# Side-chain replacements in a minibinder for a bacterial four helix bundle protein

The target, a bacterial four helix bundle protein or one domain of it: MVVVAKEVLPLLPPREKFDLTDQLSRSTKAIPRLIAEGYSKRYQKFGFQKYLDDAMAESNESIVSLEQCRDLYDLDNELTNKLVDIYDKCSRQLYKLRQAWSNFKTSSDNARRNEPRNR

The starting minibinder, 76 residues long: MSRRERLRIRAEAVLDEVEARSRRTGISPEIVAAQMVLTEYVMDDDDDDPDDPTAIAWFEEAGDMREIIRRLRRAR

Folding the sequences together gives this model.
Amino acid sequence: MVVVAKEVLPLLPPREKFDLTDQLSRSTKAIPRLIAEGYSKRYQKFGFQKYLDDAMAESNESIVSLEQCRDLYDLDNELTNKLVDIYDKCSRQLYKLRQAWSNFKTSSDNARRNEPRNR
Amino acid sequence: MSRRERLRIRAEAVLDEVEARSRRTGISPEIVAAQMVLTEYVMDDDDDDPDDPTAIAWFEEAGDMREIIRRLRRAR
């Protein structure tokens, strides 16, 4: 759920269209895409982990951009701080997802690598 | 009510949104469905129960959701 595109980006002044608005838009939208790509490639060695690491980086970049929105334009602090908290938690949950997949894959790797292709 | 039936009801509820996101992003609908499940885990509920459950359960739900969405689309 990407609330940023609907509730924050429209509040930024037009002069940020190619700077802060673009940076925040790209980083927040990248998170779901990276999750989807990682999930699609989860059977490849380290495939899901790589995309989850990238999604964590994008979540952290979203925090920085949201803090800039708050600090530079004095946007609604309640909304902005809530969103910062959400992306901080998102980064921590992405880490948990990464660790759980790593543990799960190590324990169960044989069946999954052999079954996606019917032979 | 079984887990599979709960997921089917959920899949029917989100099918239109899945297809709309698929058109907007170019990602296949089945992967969009998995994306929605996992994104909801990471974005909406991290204050809840840290302990359990865990991320592995969300991987399984994403896989089940992908299969159910695939079947619903073929039935249309």

The site lies mostly on the target's helices. From binder helix 2, I31, A34 and L38 rest against target Y39, Q35 meets target A36, and V42 sits among target I35, C90, Q93 and L94. From binder helix 3, I56 and F59 cover a hydrophobic patch formed by target F48, L97, A100, W101 and F104. Target R42, K89 and K96 add positive charge nearby.

All structures and effects on binding described here are inferred by computation, not observed in experiments. Each round makes a replacement in the parent, the best design so far, and is compared with it.

## Round 1: G63E

What does glutamate do in place of glycine in binder helix 3?

G63E scores below the parent. G63 has no consistent contact with the target, and the variant cannot be placed with confidence. A long, charged side chain may lack room here.

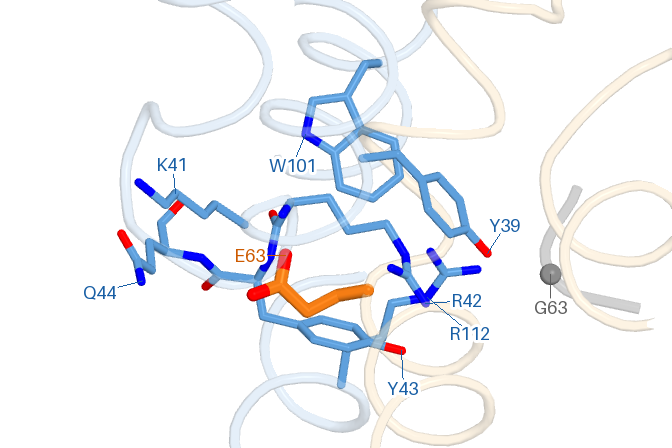
G63E laid onto the parent's pose, with the old residue gray, the new one orange and target residues, including Y39, R42 and W101, blue. Here and below, any dashes link polar atoms that lie close in one sampled model; the description keeps to bonds found in a majority of the models.

## Round 2: A62W

How does tryptophan fare at the neighbouring position?

A62W is predicted to destabilize the complex. The alanine only grazes target Y39, and the pose with tryptophan is uncertain. The gap is perhaps too small for an indole ring.

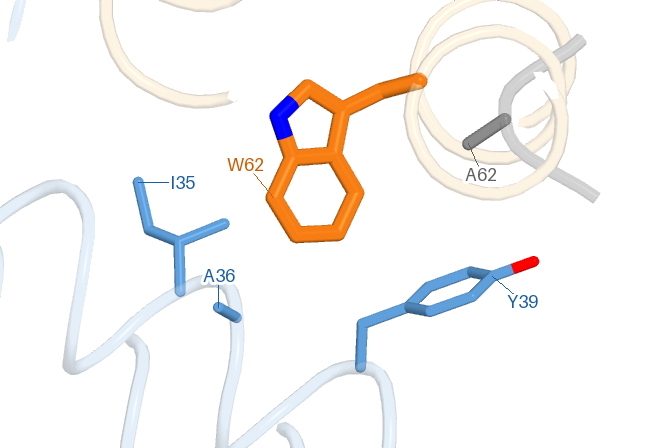
A62W with target I35, A36 and Y39.

## Round 3: V42I

Does one extra carbon matter at V42 in binder helix 2?

V42I is expected to be a weaker binder. Valine nestles among target I35, C90, Q93 and L94, whereas isoleucine yields no reliable pose. This suggests a pocket that valine already fills.

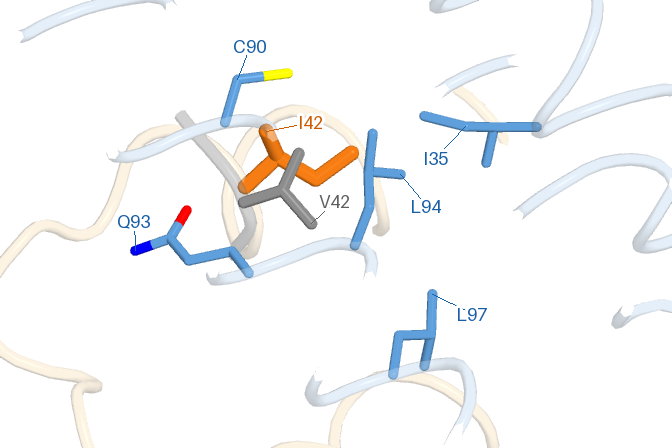
V42I with target I35, C90, Q93, L94 and L97.

## Round 4: I56W

What follows when I56 in binder helix 3 becomes tryptophan?

I56W is a predicted loss. Isoleucine lies against target A100 and F104, and where tryptophan would sit is unresolved. Both are hydrophobic, so size or shape is the likelier problem.

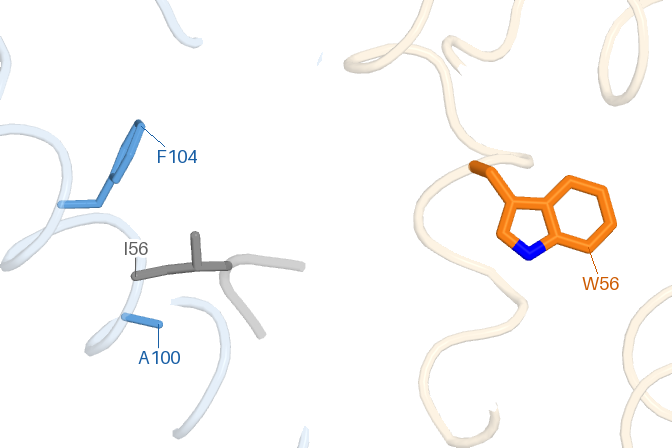
I56W laid onto the parent's pose, with target A100 and F104.

## Round 5: M43Q

How does a polar amide compare with methionine in binder helix 2?

M43Q is predicted to bind more weakly. M43 only brushes target M1 and C90, yet the variant has no dependable pose. Such faint contacts do little to explain the result.

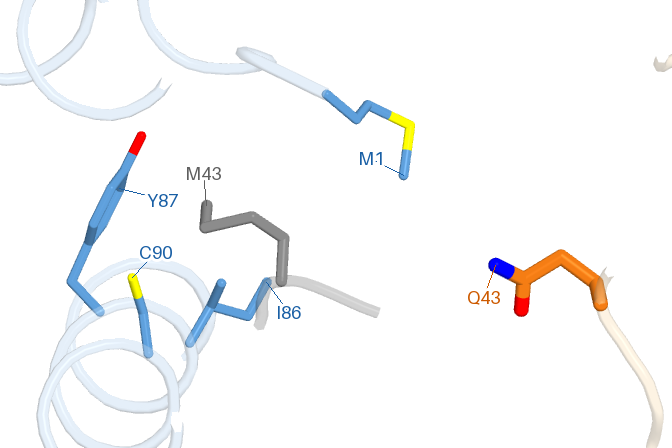
M43Q laid onto the parent's pose, with target M1, I86, Y87 and C90.

## Round 6: M43I

What about hydrophobic isoleucine at the same position?

M43I also scores below the parent, and its placement is again uncertain. Hydrophobicity alone seems insufficient. Methionine's combination of a nonpolar surface and a flexible, unbranched chain may be what both replacements lack.

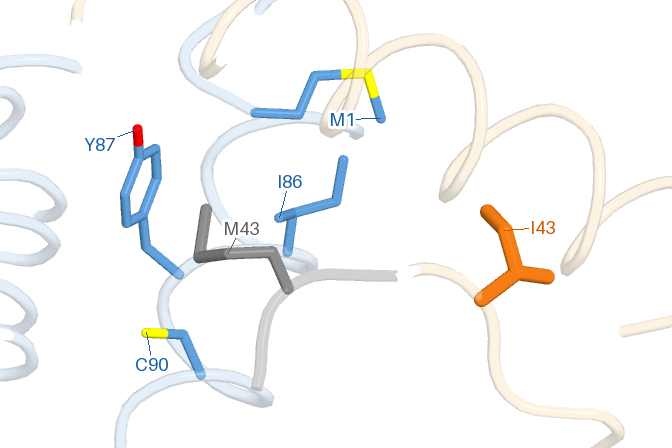
M43I laid onto the parent's pose, with target M1, I86, Y87 and C90.

## Round 7: D46S

What happens when D46 in the binder's acidic loop becomes serine?

D46S scores about level with the parent, which is kept. The aspartate has no steady partner, and serine just reaches target K89. That lysine gains a hydrogen bond to the backbone of binder D44 but loses its salt bridge to binder D47, so the changes may cancel.

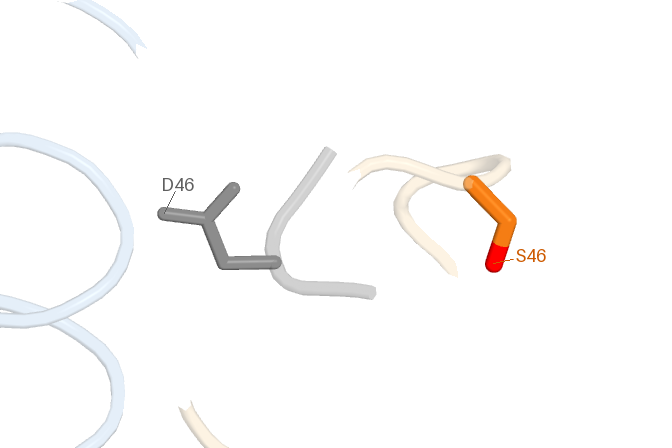
D46S with the parent laid onto the new pose and no target residue close enough to draw.

## Round 8: F59L

How does leucine compare with phenylalanine at position 59 of binder helix 3?

F59L is a large predicted gain and becomes the parent. Leucine keeps the ring's contacts with target L97, A100 and W101 and trades target F48 for F104. Binder A55 also comes to rest on target K96. The smaller side chain may let the helix settle more closely onto the patch.

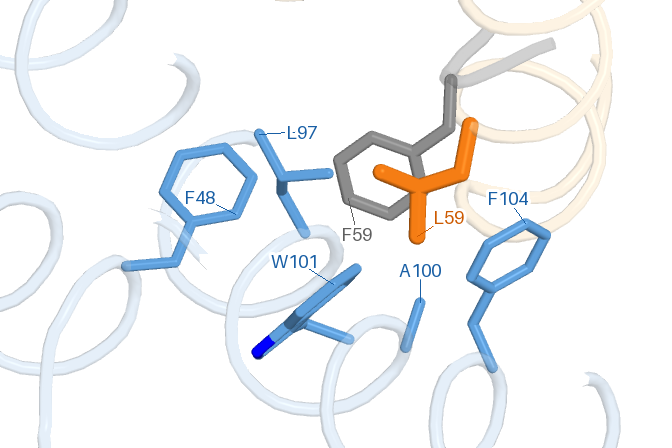
F59L with target F48, L97, A100, W101 and F104.

## Round 9: G63E

With L59 in the binder, what does glutamate at position 63 do?

G63E scores far below this parent. Glycine now lightly touches target Y39, while the variant again cannot be positioned reliably. Predicted losses in both backgrounds suggest that the helix passes too near the target to accommodate glutamate.

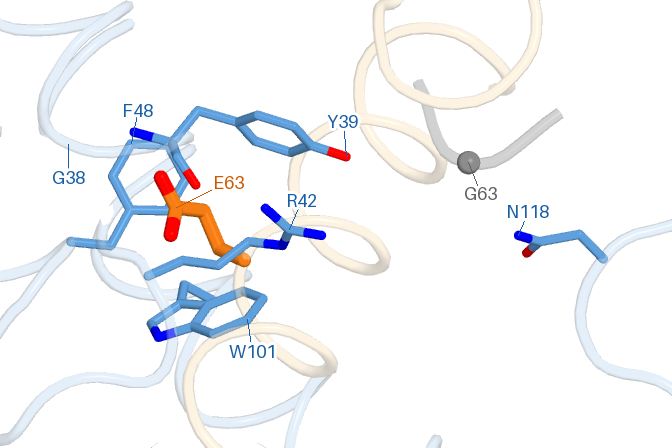
G63E laid onto the parent's pose, with target residues including G38, Y39, R42, F48 and W101.

## Round 10: L59Y

What does tyrosine bring to binder position 59?

L59Y is predicted to bind much more weakly. Leucine's fit against target L97, A100, W101 and F104 gives way to an uncertain pose. Since phenylalanine also scores below leucine, aromatic bulk probably fits poorly here, and burying a hydroxyl could add a further cost.

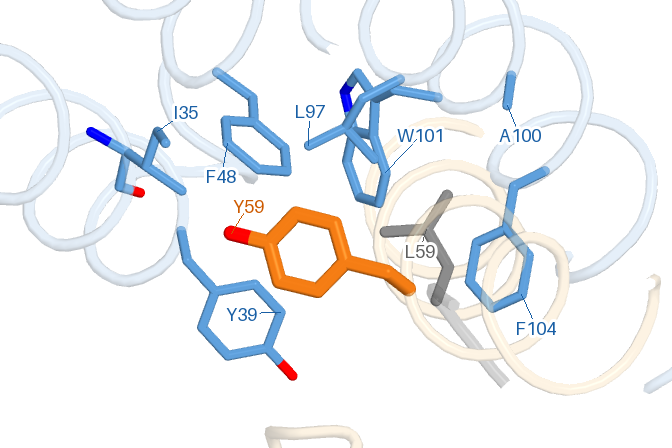
L59Y laid onto the parent's pose, with target residues including F48, L97, A100, W101 and F104.

## Round 11: Q35A

What comes of shortening Q35 in binder helix 2 to alanine?

Q35A is predicted to stabilize the complex and is carried forward. Glutamine lies against target A36 and Y39, with hydrogen bonds to the A36 backbone and to target S40. Alanine simply packs against target I35 and A36, while binder I27, I31 and L38 gain contacts with target A36, S40 and L97, respectively. Closer packing appears to outweigh the lost hydrogen bonds.

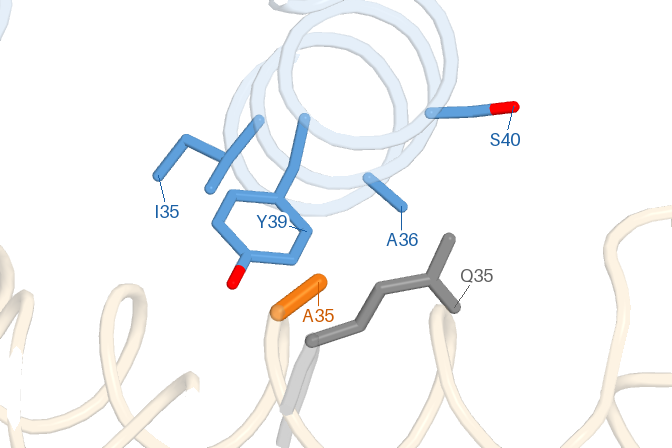
Q35A with target I35, A36, Y39 and S40.

## Round 12: D45S

How does serine fare in place of D45 in the binder's loop?

D45S is expected to be a stronger binder and becomes the parent. Aspartate only skims target K89, whereas serine forms a hydrogen bond with target Q93. A small polar group with a partner probably serves better than a charge without a steady salt bridge.

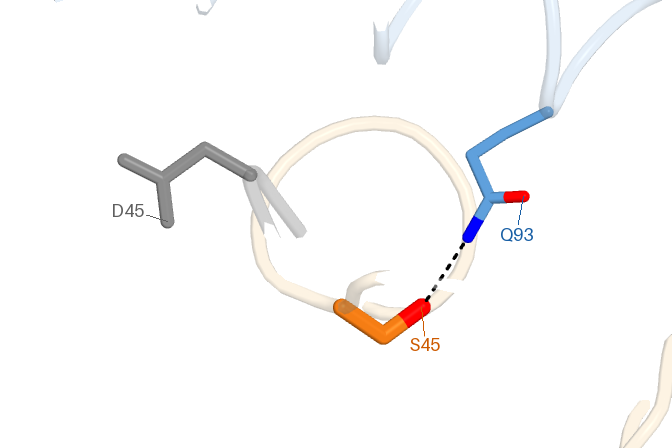
D45S with target Q93, the parent laid onto the new pose.

## Round 13: L38Y

What is the effect of tyrosine at L38 in binder helix 2?

L38Y brings a large predicted loss. Leucine spans target Y39, F48 and L97, but no trustworthy pose emerges with tyrosine. This central hydrophobic space may have neither room for the ring nor a partner for its hydroxyl.

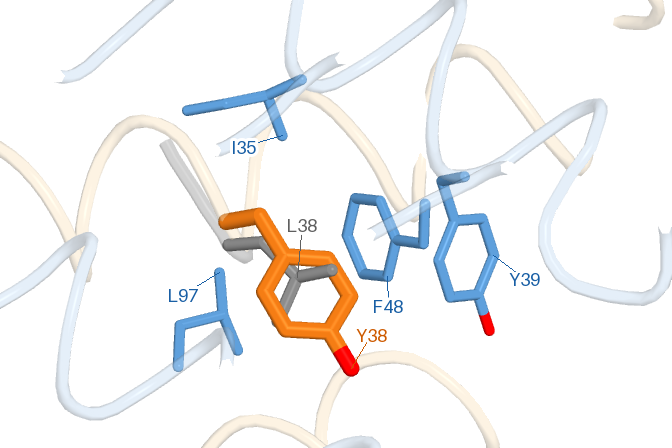
L38Y laid onto the parent's pose, with target I35, Y39, F48 and L97.

## Round 14: T39V

Does exchanging a hydroxyl for a methyl matter at T39 in binder helix 2?

T39V scores far below the parent. Threonine rests on target P32. Valine keeps that contact and adds target I35, which binder L38 now also meets. The contacts do not explain the outcome, and they show that added packing need not mean a predicted gain.

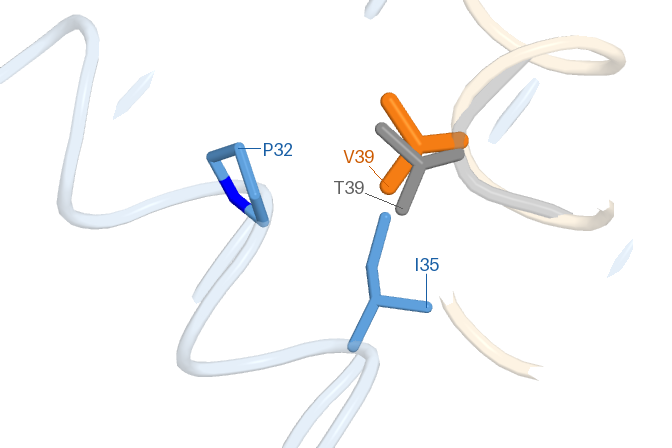
T39V with target P32 and I35.

## Round 15: Y41I

How does isoleucine compare with Y41 in binder helix 2?

Y41I is predicted to destabilize the complex greatly. Tyrosine lies against target Q93 and holds it through backbone and side-chain hydrogen bonds, while the variant's placement is doubtful. Isoleucine has neither the flat ring nor the hydroxyl, which may account for the difference.

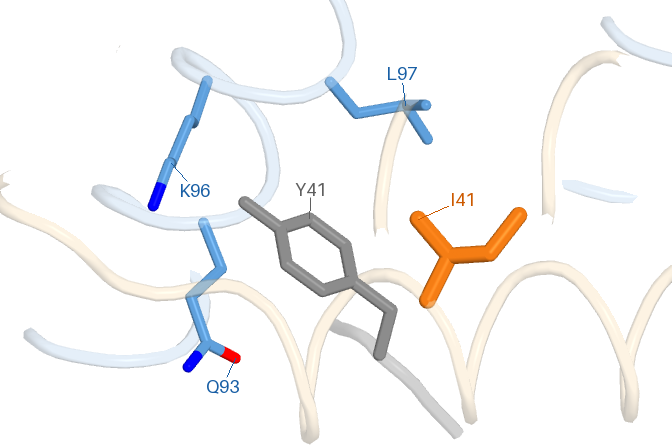
Y41I with target Q93, K96 and L97.

## Round 16: D47E

What happens when D47 in the binder's loop grows longer but keeps its charge?

D47E is expected to be a much weaker binder. Aspartate touches target Q93 and forms a salt bridge with target K96, whereas glutamate merely grazes target K89. The binder shifts, and its M43 loses contact with target P32. Side-chain reach seems to matter here as well as charge.

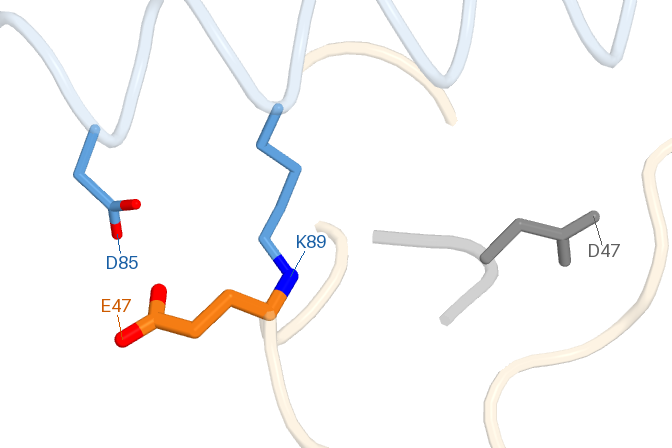
D47E with target D85 and K89, the parent laid onto the new pose.

## Round 17: I31D

What does an acid do in place of hydrophobic I31 in binder helix 2?

I31D is predicted to bind more tightly and is kept. Isoleucine contacts target Y39 and S40. Aspartate retains Y39 and forms a salt bridge with target R42, a plausible source of the improvement. Elsewhere, binder I27 meets target S40 and binder W58 settles on target Q93 and L97, while binder Y41 stops packing against Q93.

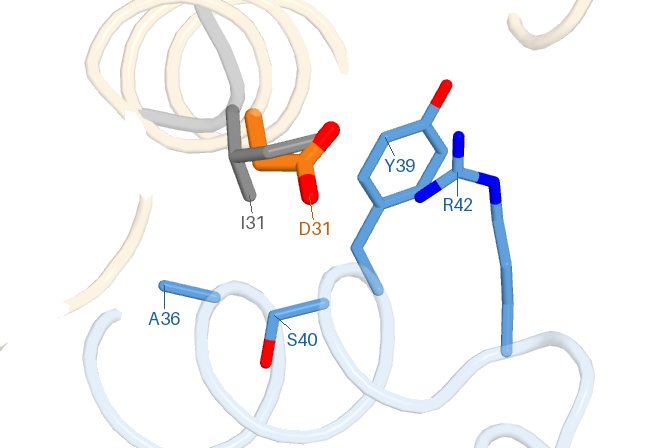
I31D with target A36, Y39, S40 and R42.

## F59L, Q35A, D45S and I31D together

The best design carries these four replacements, scores far above the start and has a confidently predicted interface.

Its sequence: MSRRERLRIRAEAVLDEVEARSRRTGISPEDVAAAMVLTEYVMDSDDDDPDDPTAIAWLEEAGDMREIIRRLRRAR

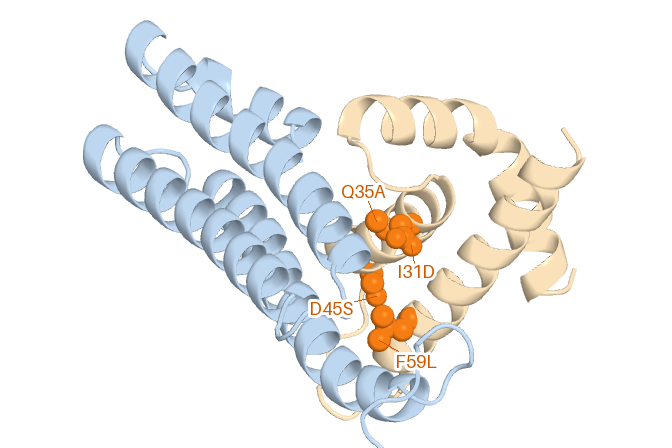
The final complex, with the target pale blue, the binder pale orange and the side chains changed by I31D, Q35A, D45S and F59L as orange spheres.

## What this target wants from a binder

The predictions favor a core of modestly sized aliphatic side chains: binder L38 against target Y39, F48 and L97, binder V42 against target I35, Q93 and L94, and binder I56 and L59 over the target patch of L97, A100, W101 and F104. Small residues are favored at binder positions 35, 62 and 63, probably because they let the helices approach closely.

Around this core, they favor well-placed polar groups. Binder D31 pairs with target R42, and binder S45 hydrogen bonds with target Q93. Binder D46 pairs with target K89 in the final complex, although serine there makes little difference in the starting design. Binder T39 and M43, both on target P32, are best retained. So are binder Y41 and D47, though neither is among the final contacts.

The predictions disfavor aromatic rings at binder positions 38, 56, 59 and 62, and glutamate at 63. They also argue against assuming that a conservative replacement is harmless, since V42I, T39V and D47E each score below their parent.